Side-chain requirements for a minibinder against a Microbulbifer thioesterase

An exposed strand edge offers a binder backbone hydrogen bonds, but these alone confer little specificity, so the binder's side chains must also fit the polar and nonpolar groups nearby. This site on a thioesterase from Microbulbifer places such an edge beside a helix, and a 73-residue minibinder meets it with its own third strand and first helix. All structures and outcomes are computed rather than measured, with changes in binding reflecting how a structure prediction model rates each mutant's interface.

Target sequence: MSEAPRNLLHQETLAVRWGDMDAFGHINNATYFTYFEQCRCSWLASIYSSGALSSNQGGGPVLLNASANFHLPLVFPASITVSMYGGIPGRSSFNSYYEIRDKDNTDKLYTTGEAKIVWVGQQAGKSMPIPDDIRALLPTA

Starting binder sequence: SRALLHAAINRVMRETRQTGEDATEVVRAPDDDDDDDDDDDDDNVYRVTATRVPDDDGEEIYRATITFSYYPF

Each mutant is built on and compared with the working design, the best binder so far. Edited residues always belong to the binder.

Ile61Met/Tyr71Phe gives a predicted loss. On the pairing strand, Met61 keeps the isoleucine's contacts with target Asn69 and His71 and adds target Phe70. In the binder's tail, Phe71 gives up the tyrosine's contact with target Val62, while Tyr70 engages target Leu63 and Leu64. Neither edit can be singled out.

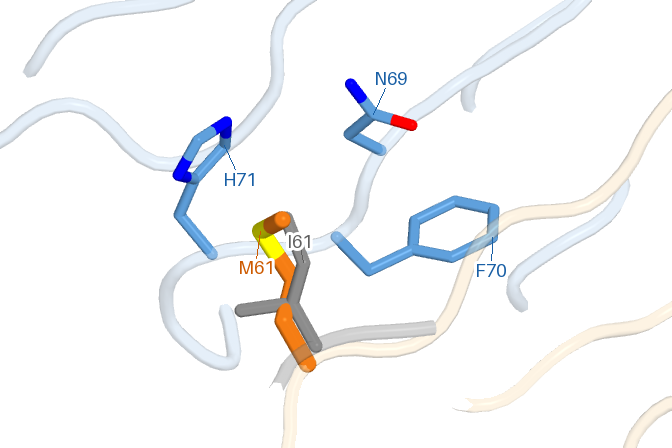
Ile61Met beside target Asn69, Phe70 and His71, with the old side chain gray, the new one orange and target residues blue. Dashes in these pictures mark polar contacts in a single prediction; the discussion ignores those that don't recur across predictions.

Asp55Ser/Thr65Asn underperforms in silico. Ser55, on the second strand, loses a marginal contact with target His71, while Asn65 lies against target Ser67 as threonine does. Binder Phe73 also reaches target Cys41 and Leu44. Asparagine suits strands less well than threonine, which may contribute to the loss.

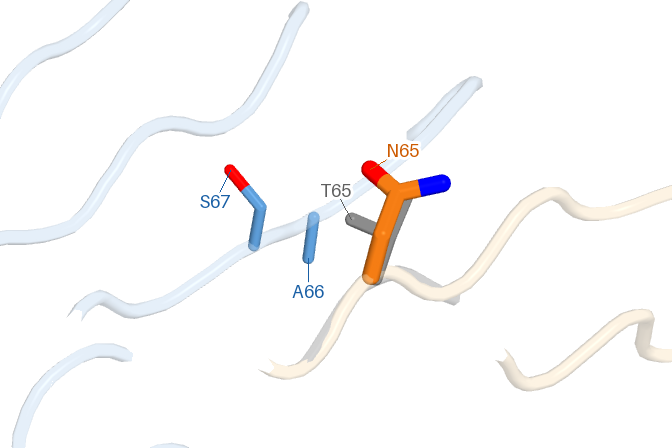
Thr65Asn beside target Ala66 and Ser67.

Ala64Val/Tyr71Gly brings a predicted gain and becomes the working design. Val64 keeps the backbone hydrogen bond to target Ala68 and may fill the space against target Phe33 and Phe70 better than alanine. Gly71 trades side-chain contact with target Val62 for a backbone bond to target Leu63, and binder Tyr70 settles against target Val62, Leu64 and Val120. Either edit, or both, could be responsible.

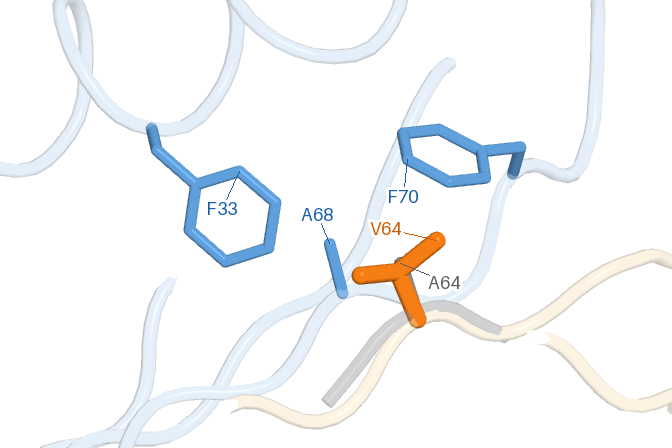
Ala64Val beside target Phe33, Ala68 and Phe70.

With Asn10Tyr/Thr67Ser, predicted affinity is far lower. On the binder's helix, Asn10 hydrogen-bonds to target Asn28, whereas the bulkier tyrosine only grazes target Phe24. Binder Met13 also loses target Asn29, and binder Tyr70 sheds some packing. Strand position 67 stays at the fringe of target Leu64 and Asn65, making the helix edit the likelier cause.

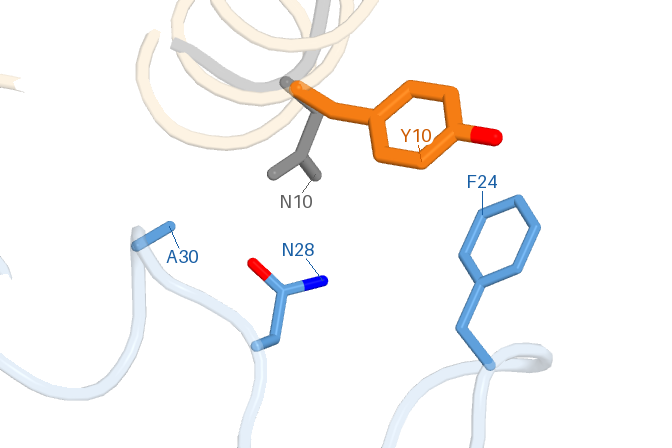
Asn10Tyr beside target Phe24, Asn28 and Ala30.

Tyr70Arg leaves predicted affinity about the same and is not kept. The tyrosine's packing against target Val62, Leu64 and Val120 disappears, as do two backbone hydrogen bonds from the tail, and arginine finds no lasting partner. These tail contacts appear to contribute little.

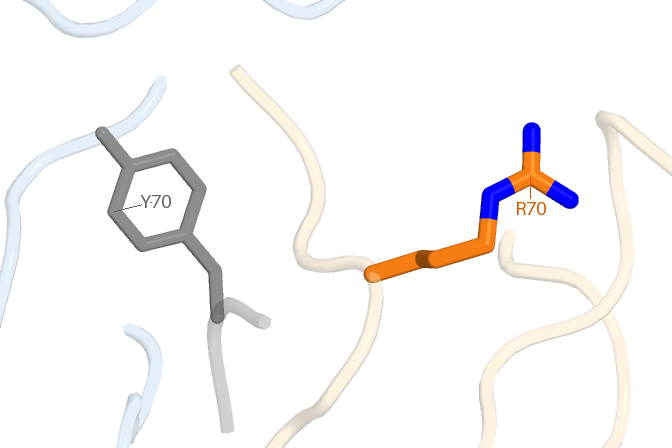
Tyr70Arg, with the old binder overlaid on the new pose and no target residue near enough to draw.

Tyr70Phe is neutral in silico and is also set aside. Phenylalanine keeps the aromatic ring but holds no steady contact with the target, again suggesting that packing at this position is dispensable.

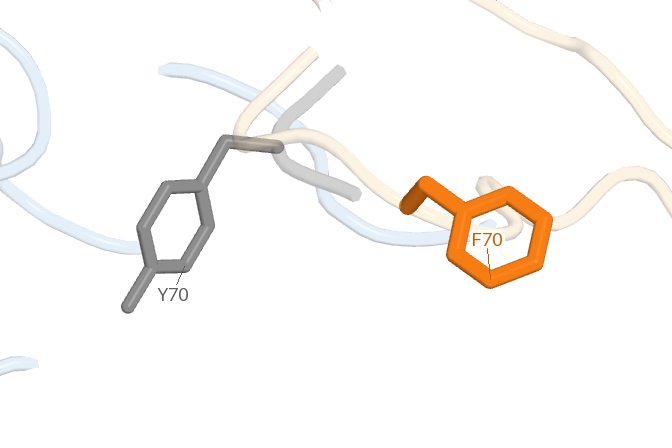
Tyr70Phe, with the old binder overlaid on the new pose and no target residue within drawing range.

His6Met/Phe73Trp produces no appreciable predicted change, so the working design stands. On the helix, Met6 retains the histidine's contact with target Ala30 and adds target Thr34. The terminal Phe73 rests against target Arg40, Cys41, Leu44, Pro61 and Ile117, whereas tryptophan moves to target Val62, Val120, Ala124 and Gly125. The tail seems to have no strongly preferred berth.

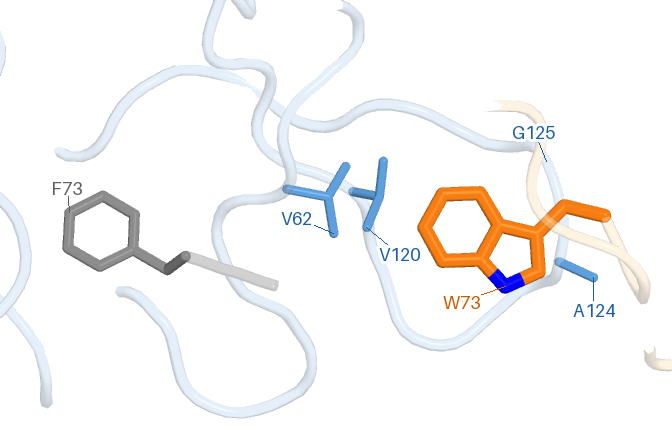
Phe73Trp beside target Val62, Val120, Ala124 and Gly125, with the old binder overlaid on the new pose.

Ile9Asp/Arg63Ser is predicted to destabilize the complex severely. In the working design, helix residue Ile9 covers target Ala30 and Phe33, and strand residue Arg63 lies against target Asn69. The mutant cannot be placed reliably, so its contacts are unknown. Burying a carboxylate against a nonpolar patch is a plausible cost, although removing the arginine may also matter.

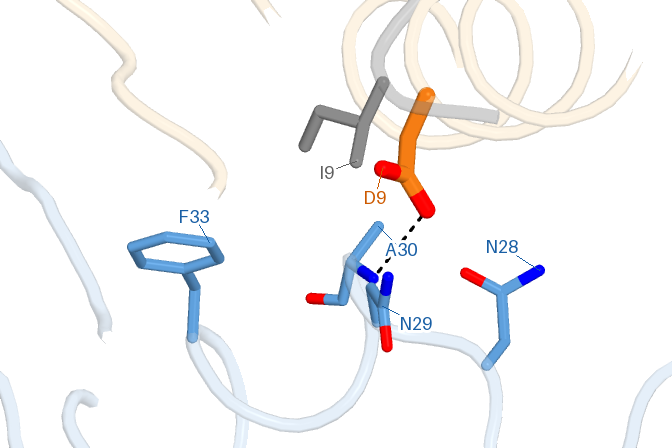
Ile9Asp with target Asn28, Asn29, Ala30 and Phe33.

For Arg2Phe/Asn10Lys, the modelled interface deteriorates sharply. Two polar links from the helix vanish together: the salt bridge from Arg2 to target Glu37, which phenylalanine cannot form, and the hydrogen bond to target Asn28, which Lys10 merely touches. Binder Met13 again loses target Asn29. Both links may matter, but their shares are unresolved.

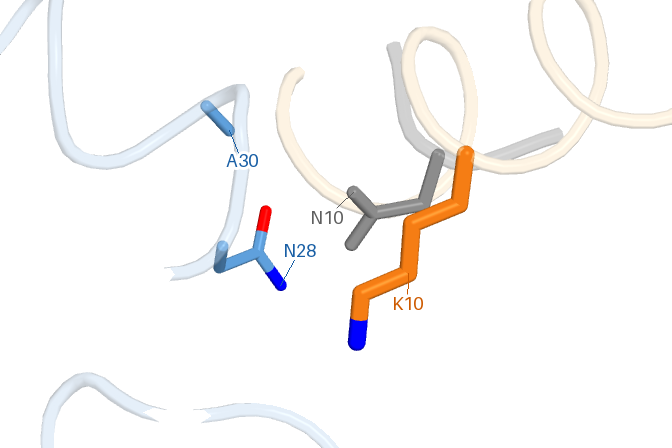
Asn10Lys beside target Asn28 and Ala30.

Met13Phe lowers predicted affinity. Both side chains reach from the helix to target Asn29 and Phe70, so the contacts do not explain the loss. Flexible methionine may simply fit this space better than a rigid ring.

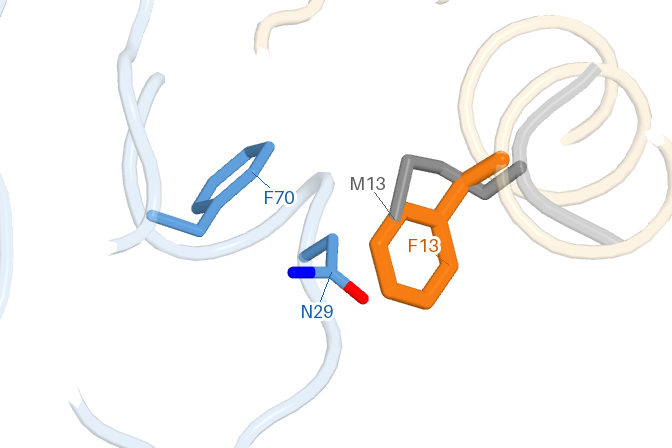
Met13Phe beside target Asn29 and Phe70.

Pro72Met results in a predicted loss. Proline only skims target Arg40 and Leu63, and methionine makes no lasting contact. Binder Tyr70 loses its packing too, but comparable losses are tolerated in other mutants. Proline's restraint of the tail backbone may be what counts.

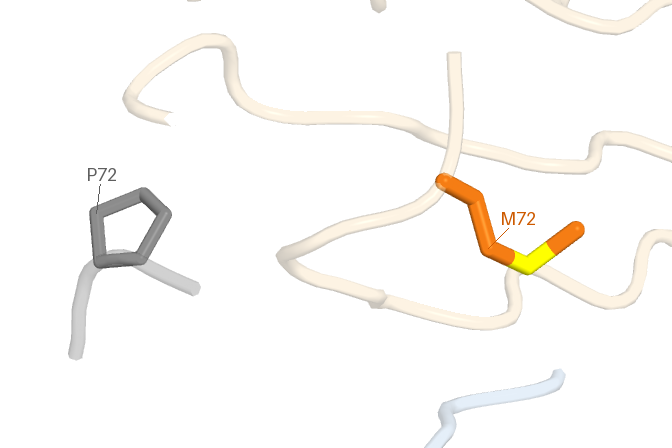
Pro72Met, with the old binder overlaid on the new pose and no target residue close enough to show.

Ile9Val/Ile61Arg underperforms by a wide margin in silico. One carbon smaller, Val9 still touches target Ala30 but no longer reaches target Phe33, and binder Met13 loses target Asn29. Arg61 exchanges target Asn69 for target Phe70 and hydrogen-bonds to target His71, while binder His6 bonds to target Thr34. The new polar contacts may be poor compensation for lost helix packing, though the arginine could carry its own cost.

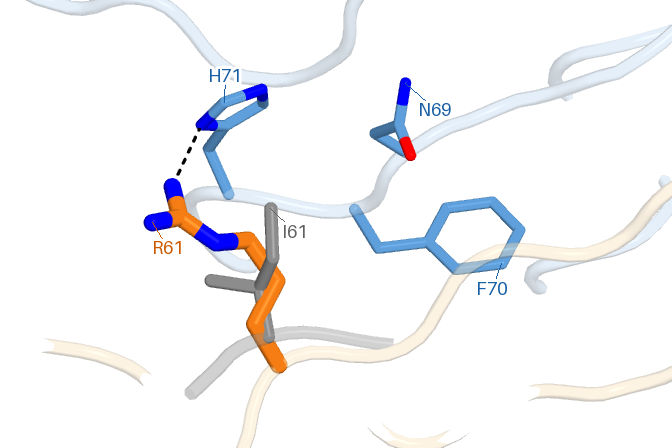
Ile61Arg beside target Asn69, Phe70 and His71.

With Phe73Gln, predicted affinity is higher, and the edit is carried forward. Glutamine has no steady partner, giving up the phenylalanine's packing and its backbone bond to target Arg40. Binder Tyr70 leaves target Leu64 and Val120 to lie against target Leu63 and hydrogen-bond to its backbone. A polar terminus may let the tail settle more favorably, but the contacts offer no clear explanation.

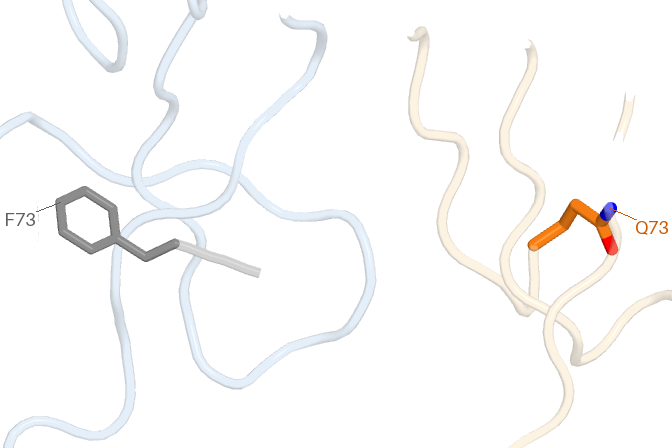
Phe73Gln, with the old binder overlaid on the new pose and no target residue near enough to draw.

Thr51Ser/Ile61Val roughly matches the new working design in silico and is not retained. Position 51, on the second strand, has no steady target contact in either form. Val61, branched like isoleucine, preserves the packing against target Asn69 and His71. Binder Arg17 loses its hydrogen bond to target Asn29 without evident penalty.

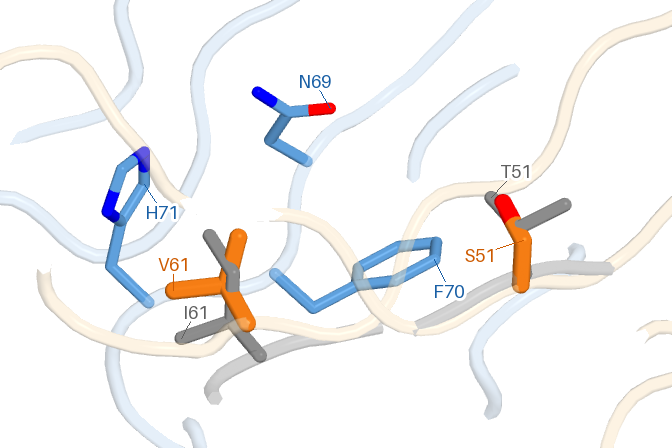
Ile61Val and Thr51Ser, with target Asn69, Phe70 and His71.

Ile66Phe is predicted to destabilize the complex. This strand position keeps its contact with target Phe33 and its backbone bond to target Ala66, and the ring adds packing against target Leu63 and Ala66. However, binder Phe68 loses its packing against target Leu63, Leu64 and Asn65, suggesting that the larger side chain crowds out its neighbor.

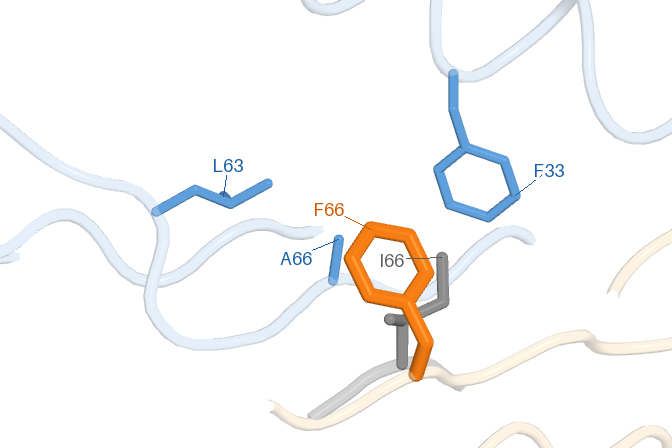
Ile66Phe beside target Phe33, Leu63 and Ala66.

Asn10Leu/Ile66Arg gives a large predicted loss, with no reliable bound arrangement. Leucine cannot reproduce the asparagine's hydrogen bond to target Asn28, and arginine brings a charge to where isoleucine meets target Phe33. Either change could account for the result.

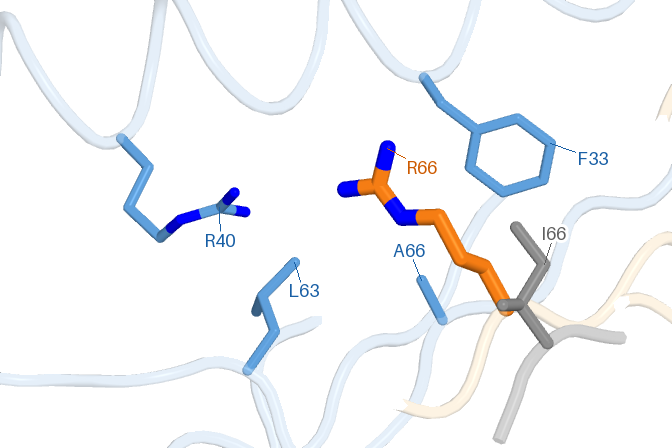
Ile66Arg with target Phe33, Arg40, Leu63 and Ala66.

The best design overall carries Ala64Val/Tyr71Gly/Phe73Gln. It outperforms the starting binder in silico, and its interface is modelled with confidence.

Final binder sequence: SRALLHAAINRVMRETRQTGEDATEVVRAPDDDDDDDDDDDDDNVYRVTATRVPDDDGEEIYRVTITFSYGPQ

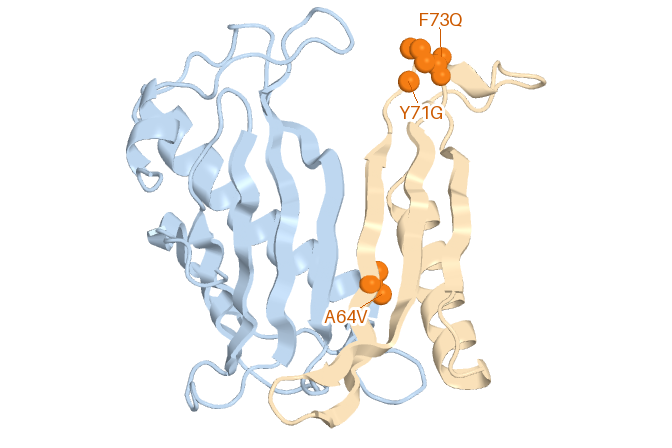
The whole final complex, with the target pale blue, the binder pale orange and side chains that differ from the start as orange spheres.

The predictions favor a binder strand whose positions 62, 64, 66 and 68 pair with the backbone of target Phe70, Ala68, Ala66 and Leu64. Around target Phe33 and Phe70, they favor moderately sized nonpolar side chains, namely binder Ile9, Met13, Val64 and Ile66. Binder Phe68 covers target Leu63, and isoleucine or valine serves at binder position 61. On the helix, the preferred designs keep binder Arg2 paired with target Glu37 and binder Asn10 with target Asn28, although the evidence for these, as for binder positions 9, 61 and 64, comes from paired edits.

In the binder's tail, the predictions favor Gly71, Pro72 and a polar Gln73, and they tolerate change at position 70. They weigh against aromatic rings at binder positions 13 and 66 and, less directly, against charge near target Phe33, shortening binder Ile9 or replacing binder Asn10.